Nanobody variants against a bacterial YlxR family protein

The target is a bacterial YlxR family protein: MPTRTCVGCRRARPAGELVRLAASGGVLAVDRHGRLGGRGVYLCPDPSCVRAALRRRGLFSAALRRRVAVPDADTLVAAVVGGAEAAPRETTMPCGRAAGEK

The starting nanobody, numbered sequentially along its chain: QVQLVESGGGVVQAGGSLRLSCAASGSRFRNGIMAWYRQAPGNVRRLVAAISRSNDNTNYEDSVRGRFTISRDNAENTVSLQMNSLKPEDTAIYYCNVPDVLSPNPDQYHSWGQGTQVTVSS

The two are predicted to dock like this:
């Protein structure tokens, strides 16, 4: 099982726990099904990781080696955290969430 | 369904300027990016410029940087492309689109409009 590094928190995790993003048509897009070729970047499905990555100007373009337009923070958070379209409808825990008591 | 209507094209001499406009309708809040593409005869459609909803992130094709400016009016749901210092190489059909960050293949969520022809004569 390959590991990848979240560009937000900079911690390595199994790739299956991360959301892949890639360039599509000059813009940053979520690639949940691995259909986009080329380089990818990875994020925990956690709002804090998404926001941390966005604070680093030019991070996505540099990591992808391709200039991309980046959506606003709330749009990207919604796509990364809430976009479990291929996932089951069961409960999922985003990266960085404590398990808590329940 | 997104409806896209491009306008503002025409014939202009090299060194001239044109301003393209695109009205998007039917779109809700599914996409934060609006973009312009162009297709020259015999070539594939390529990105010209893209802009985020907040106007704080743009992307330009290298050949147009410094000459073209993308802008958007969120109240009117329109995107514009100011094209200055036009060259014959800018001759193409120009299209706008609204890429969806949740769907990496935009052909499945919106269709292309008719485009607007820009012809730059020597």
């Amino acid at each position: 099982m390959p590991t990848r590094t979240c560009v937000g928190c900079r911690r390595a995790r199994p790739a299956g726990e991360l959301v892949r993003l890639a360039a599509s048509g000059g813009v940053l897009a979520v690639d949940r099904h691995g259909r986009l070729g080329g380089r990818g970047v990875y994020l925990c499905p956690d709002p804090s990781c998404v926001r941390a990555a966005l604070r680093r100007r030019g991070l996505f373009s540099a990591a992808l080696r391709r200039r991309v337009a980046v959506p606003d923070a709330d749009t990207l958070v919604a796509a990364v955290v809430g976009g479990a379209e291929a996932a089951p409808r069961e409960t999922t825990m985003p990266c960085g969430r404590a398990a808590g008591e329940k | 369904q997104v409806q896209l209507v491009e306008s503002g094209g025409g014939v202009v001499q090299a060194g001239g300027s044109l301003r393209l406009s695109c009205a998007a309708s039917g779109s809700r809040f599914r996409n934060g990016i609006m973009a312009w593409y162009r297709q020259a005869p015999g070539n594939v459609r390529r990105l010209v410029a893209a802009i985020s909803r907040s106007n704080d992130n743009t992307n330009y094709e290298d050949s147009v940087r410094g000459r073209f400016t993308i802008s958007r009016d969120n109240a009117e749901n329109t995107v514009s492309l100011q094209m200055n210092s036009l060259k014959p190489e800018d001759t193409a059909i120009y299209y706008c689109n609204v890429p969806d960050v949740l769907s990496p293949n935009p052909d499945q969520y919106h269709s292309w409009g008719q485009g607007t022809q820009v012809t730059v004569s020597s």

All structures and statements about binding on this page come from computation, not from experiment.

The first variant combines S54H, P99I and P104D. In the starting nanobody, which is the initial reference, S54 in CDR2 hydrogen-bonds to target D72 through both backbone and side chain. In CDR3, P99 rests on target V27, while P104 lies against target L36 and makes a backbone hydrogen bond to target S24. The predicted outcome is a large loss of affinity, and the variant is dropped. The model cannot place it reliably, and the blame cannot be divided among the three mutations.

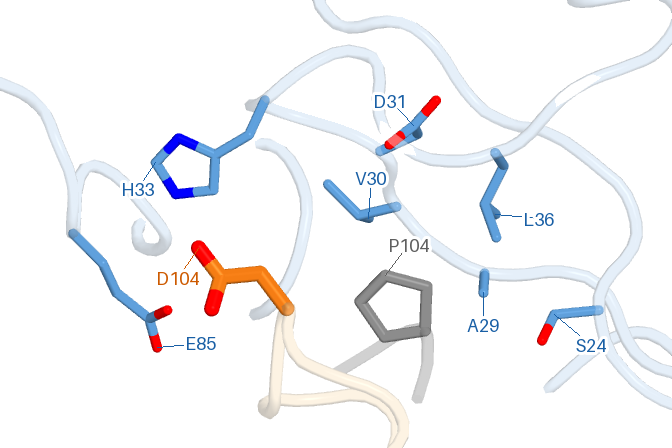
Overlay of P104D near target S24, H33 and L36, with the old side chain gray, the new one orange and target residues blue. In every panel, a dashed line is a polar contact in that particular model; the text goes by what most predictions agree on, which may be fewer bonds.

L102I changes a CDR3 leucine that leans on target A79, in a helix. With L102I, the binder is predicted to grip the target about as well as before. Isoleucine keeps A79 and also reaches target R32, but the two similar hydrophobic side chains seem interchangeable here. L102 stays.

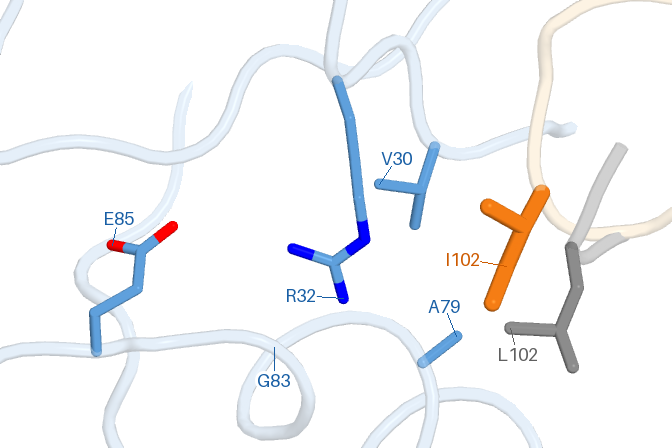
L102I beside target V30, R32 and A79.

V101F enlarges the neighboring valine, which sits against target A29, P71 and A79 and pairs its backbone with that of target V30. Modelled binding is on par with the reference, so the mutation is not kept. The ring retains these contacts and adds target T75, suggesting that the site has room for it but does not reward the extra bulk.

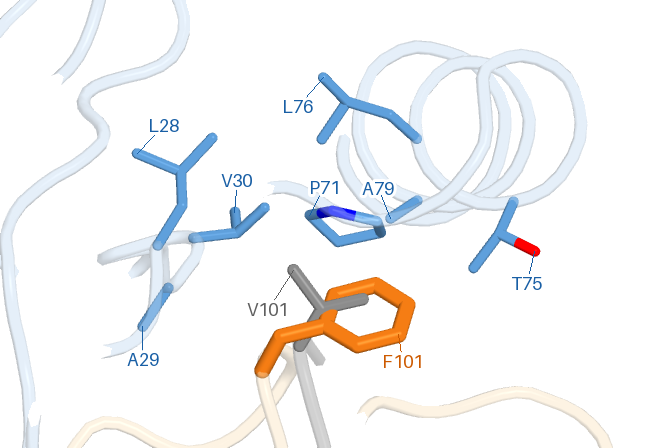
V101F among target A29, V30, P71, T75 and A79.

R53Y and N57S both fall in CDR2. R53 only grazes target D72, while N57 lies against target A69 and V70 and hydrogen-bonds to the V70 backbone. Under this pair, the interface is expected to become stronger, and the variant becomes the reference. Y53 also just brushes D72. S57 keeps both interactions with V70 but lets go of A69, and framework L47 gains contact with target G25. The shorter serine may let the binder seat better, though neither mutation is tested alone.

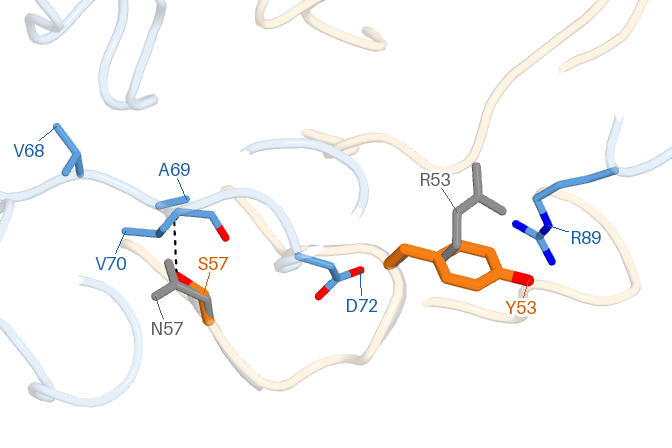
Overlay of R53Y and N57S near target A69, V70 and D72.

R28H replaces a CDR1 arginine with no lasting hold on the target. Predicted affinity turns out essentially unchanged, and R28 stays. The histidine makes no stable contact either, and a new backbone hydrogen bond from binder Y53 to target D72 brings no evident benefit.

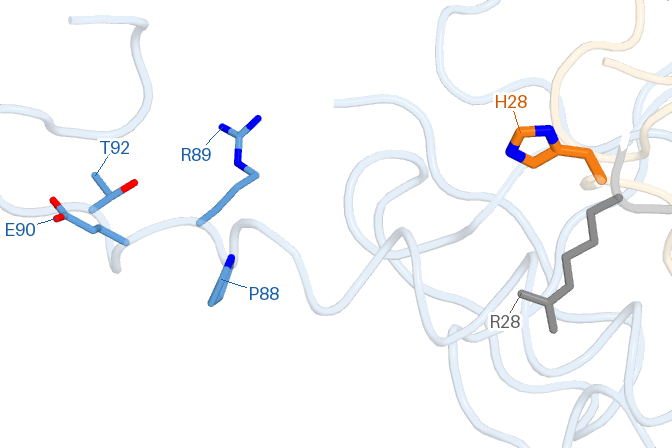
R28H with target P88, R89 and E90.

A50Y and S54Y put two tyrosines into CDR2, where A50 lightly contacts target V27 and A69 and S54 bonds to target D72. Set against the reference, the variant is predicted to bind far worse and is discarded. No dependable complex emerges. A ring may not fit in the space around position 50, or tyrosine may be unable to reproduce the short-range bonds of S54.

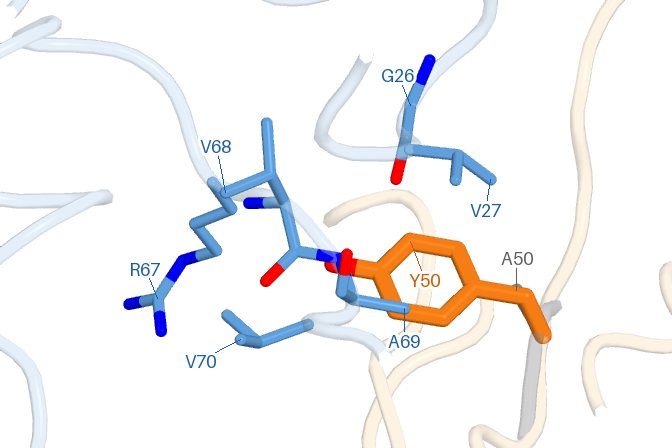
Overlay of A50Y near target G26, V27 and A69.

S54T and S57F alter the serines that hydrogen-bond to target D72 and to the backbone of target V70, respectively. The computed outcome is a steep loss of affinity, with no trustworthy binding mode, so both serines stay. Threonine keeps a hydroxyl but adds a branch, while phenylalanine replaces a hydroxyl with a large ring. Either could disturb the close polar fit.

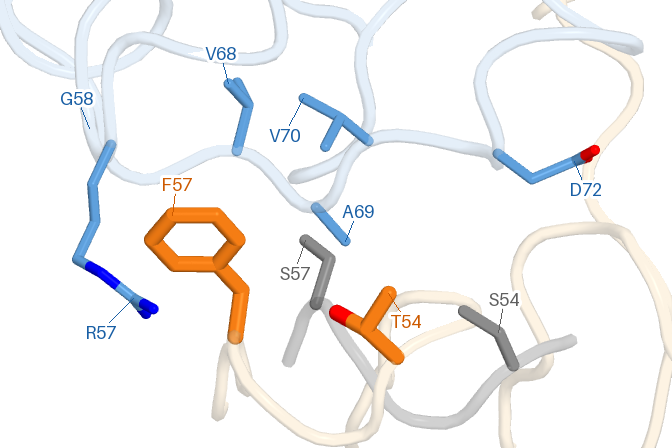
S54T and S57F beside target A69, V70 and D72.

R30S and A50D change a CDR1 arginine with no persistent target contact and the alanine near target V27 and A69. With these mutations, the binder is expected to grip much more weakly, and the reference stands. The model finds no convincing placement. Burying a carboxylate beside nonpolar side chains is a plausible cause, although R30S cannot be excluded.

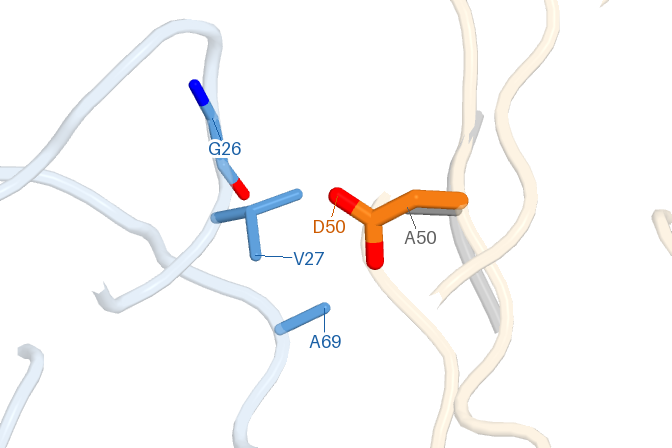
Overlay of A50D near target G26, V27 and A69.

V101I adds one carbon to the CDR3 valine, which in the current reference touches target A29 and P71 and pairs with the target V30 backbone. Its modelled binding is stronger than that of the reference, which it replaces. Isoleucine keeps P71 and the backbone bond, and trades A29 for target A79. Since phenylalanine also reached A79 without a gain in the starting nanobody, the benefit probably depends on shape rather than size alone.

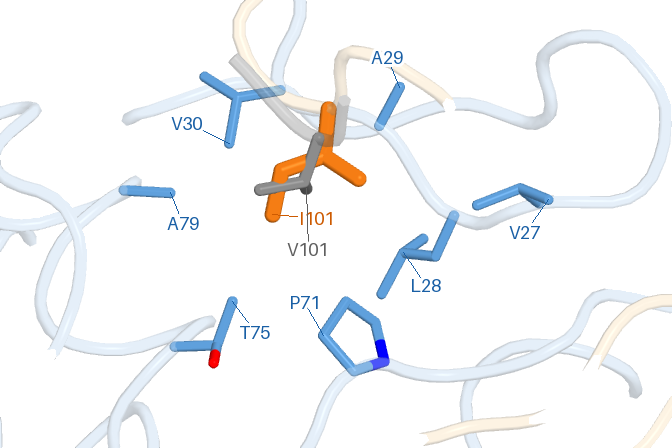
V101I among target A29, V30, P71 and A79.

I33R changes the CDR1 isoleucine that nestles against target V27, A69 and P71. Under I33R, the interface is predicted to become far weaker, and I33 stays. No reliable complex is obtained, and here a single mutation is responsible. A long, charged side chain likely cannot be accommodated on this hydrophobic patch.

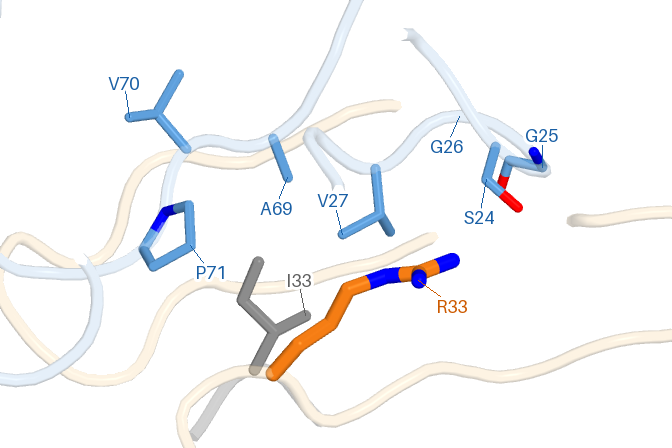
Overlay of I33R near target V27, A69 and P71.

D56S and P99F affect a CDR2 aspartate with no stable contact in the reference and the CDR3 proline on target V27. Computed affinity turns out higher, and both mutations are carried forward. S56 hydrogen-bonds to target D72, and F99 spreads across target V27, L28 and A29. The binder shifts, so that its Y37 engages target G25 and I101 regains A29. In exchange, it loses the I101 backbone bond to V30, the L47 contact with G25 and a backbone bond from N31 to target T75. Removing a negative charge near D72 and covering more hydrophobic strand could both help, but their shares are unknown.

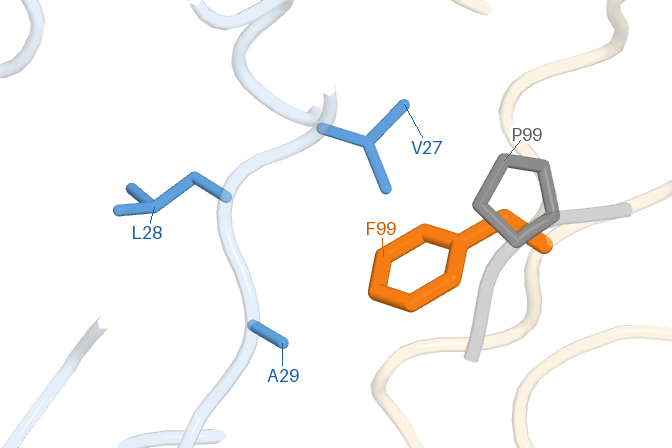
Overlay of P99F beside target V27, L28 and A29.

S54D and S57V replace the serines bonded to target D72 and V70. Compared with the reference, predicted binding is greatly inferior, and the variant is set aside. Its position on the target is unresolved. Aspartate would face the like charge of D72, and valine has no side-chain donor for the V70 backbone, so either could account for the loss.

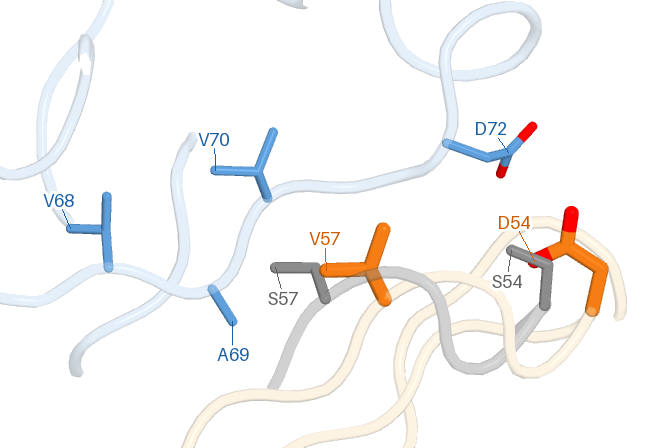
S54D and S57V beside target A69, V70 and D72.

Y53N, S54P and H110N come together. Y53 skims target D72, S54 bonds to it, and H110 in CDR3 hydrogen-bonds to target S24. The predicted outcome is a severe loss of affinity with no credible complex, and none of the three is kept. Proline lacks both the hydroxyl and the backbone NH of serine, which makes S54P a natural suspect, though the other two may contribute.

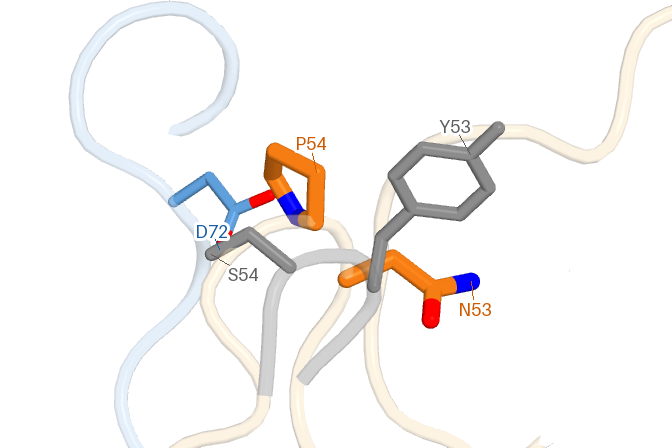
Overlay of Y53N and S54P near target D72.

Q108E puts a negative charge on a CDR3 position that does not consistently touch the target. With Q108E, the modelled grip is about the same, and Q108 stays. The glutamate finds no partner either, which probably explains the indifference.

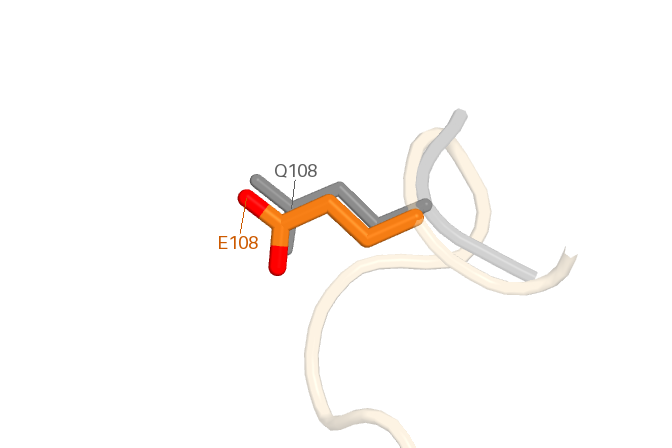
Q108E, with no target residue close enough to be drawn.

R28T and G32N in CDR1 are combined with N55G in CDR2. None of the original residues has a lasting target contact. Binding is predicted to be stronger than that of the reference, and all three mutations are adopted. The new residues make no stable contacts either, but binder N31 gains a hydrogen bond to target T75. An indirect effect on loop shape is possible, although the contacts do not show which mutation matters.

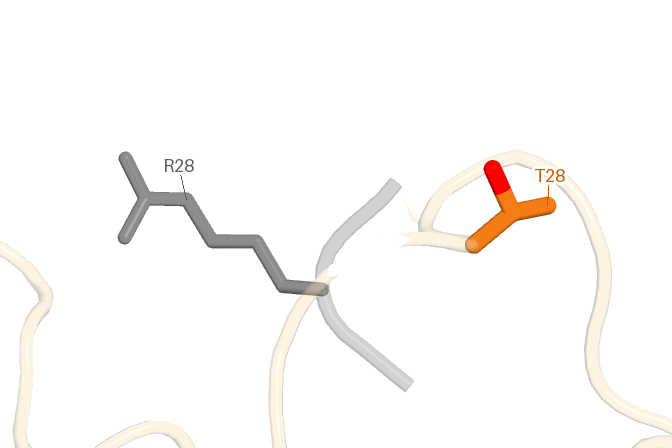
Overlay of R28T, with no target residue close enough to be drawn.

D107E lengthens a CDR3 aspartate that has no regular partner on the target. Under D107E, the interface is expected to become neither stronger nor weaker, so D107 stays. The glutamate keeps the same charge and still makes no lasting contact.

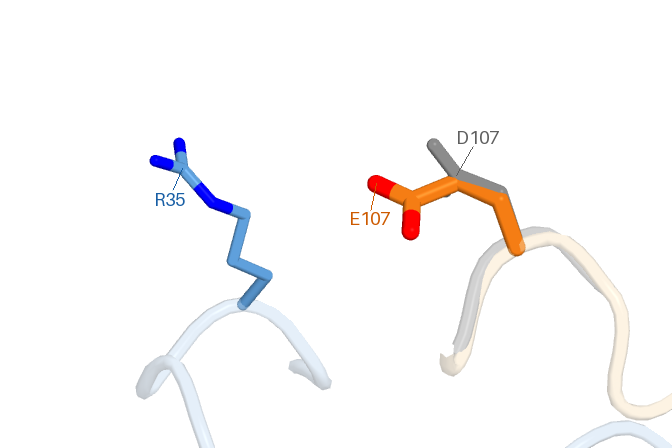
D107E with target R35.

The best design carries R28T, G32N, R53Y, N55G, D56S, N57S, P99F and V101I. It is predicted to bind far better than the starting nanobody, with a confidently modelled interface.

Its sequence is: QVQLVESGGGVVQAGGSLRLSCAASGSTFRNNIMAWYRQAPGNVRRLVAAISYSGSSTNYEDSVRGRFTISRDNAENTVSLQMNSLKPEDTAIYYCNVFDILSPNPDQYHSWGQGTQVTVSS

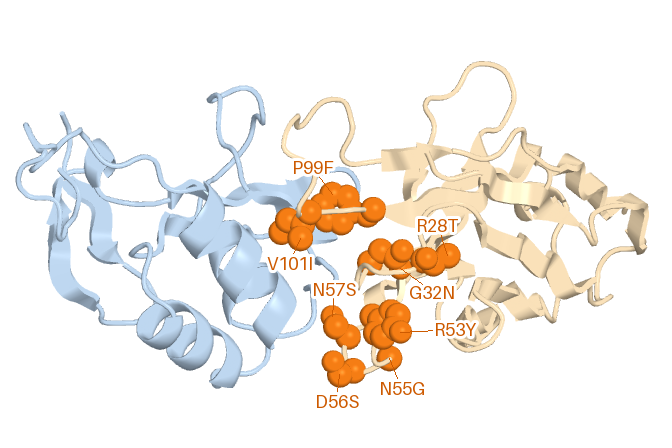
The whole final complex, with the target pale blue, the binder pale orange and side chains that differ from the start as orange spheres.

The predictions favor hydrophobic binder residues over target V27 to V30, A69 to P71 and the helix around A79. I33, F99 and I101 cover this surface, with leucine or isoleucine at 102. Beside it, they favor small hydroxyl side chains in CDR2: S52, S54 and S56 bond to target D72, and S57 to the V70 backbone. Around this core, binder Y37, L47 and N59 hold the target G25–G26 loop, D62 forms a salt bridge with target R67, and N31, Y109 and H110 bond to target T75, R32 and S24, respectively.

The clearest thing to avoid, by these predictions, is arginine at binder position 33. Every variant that replaces S54, puts a bulky or charged residue at 50, or makes 57 hydrophobic also fares far worse, though always alongside other mutations. The single changes at 28, 107 and 108, which lack stable target contacts, make little predicted difference.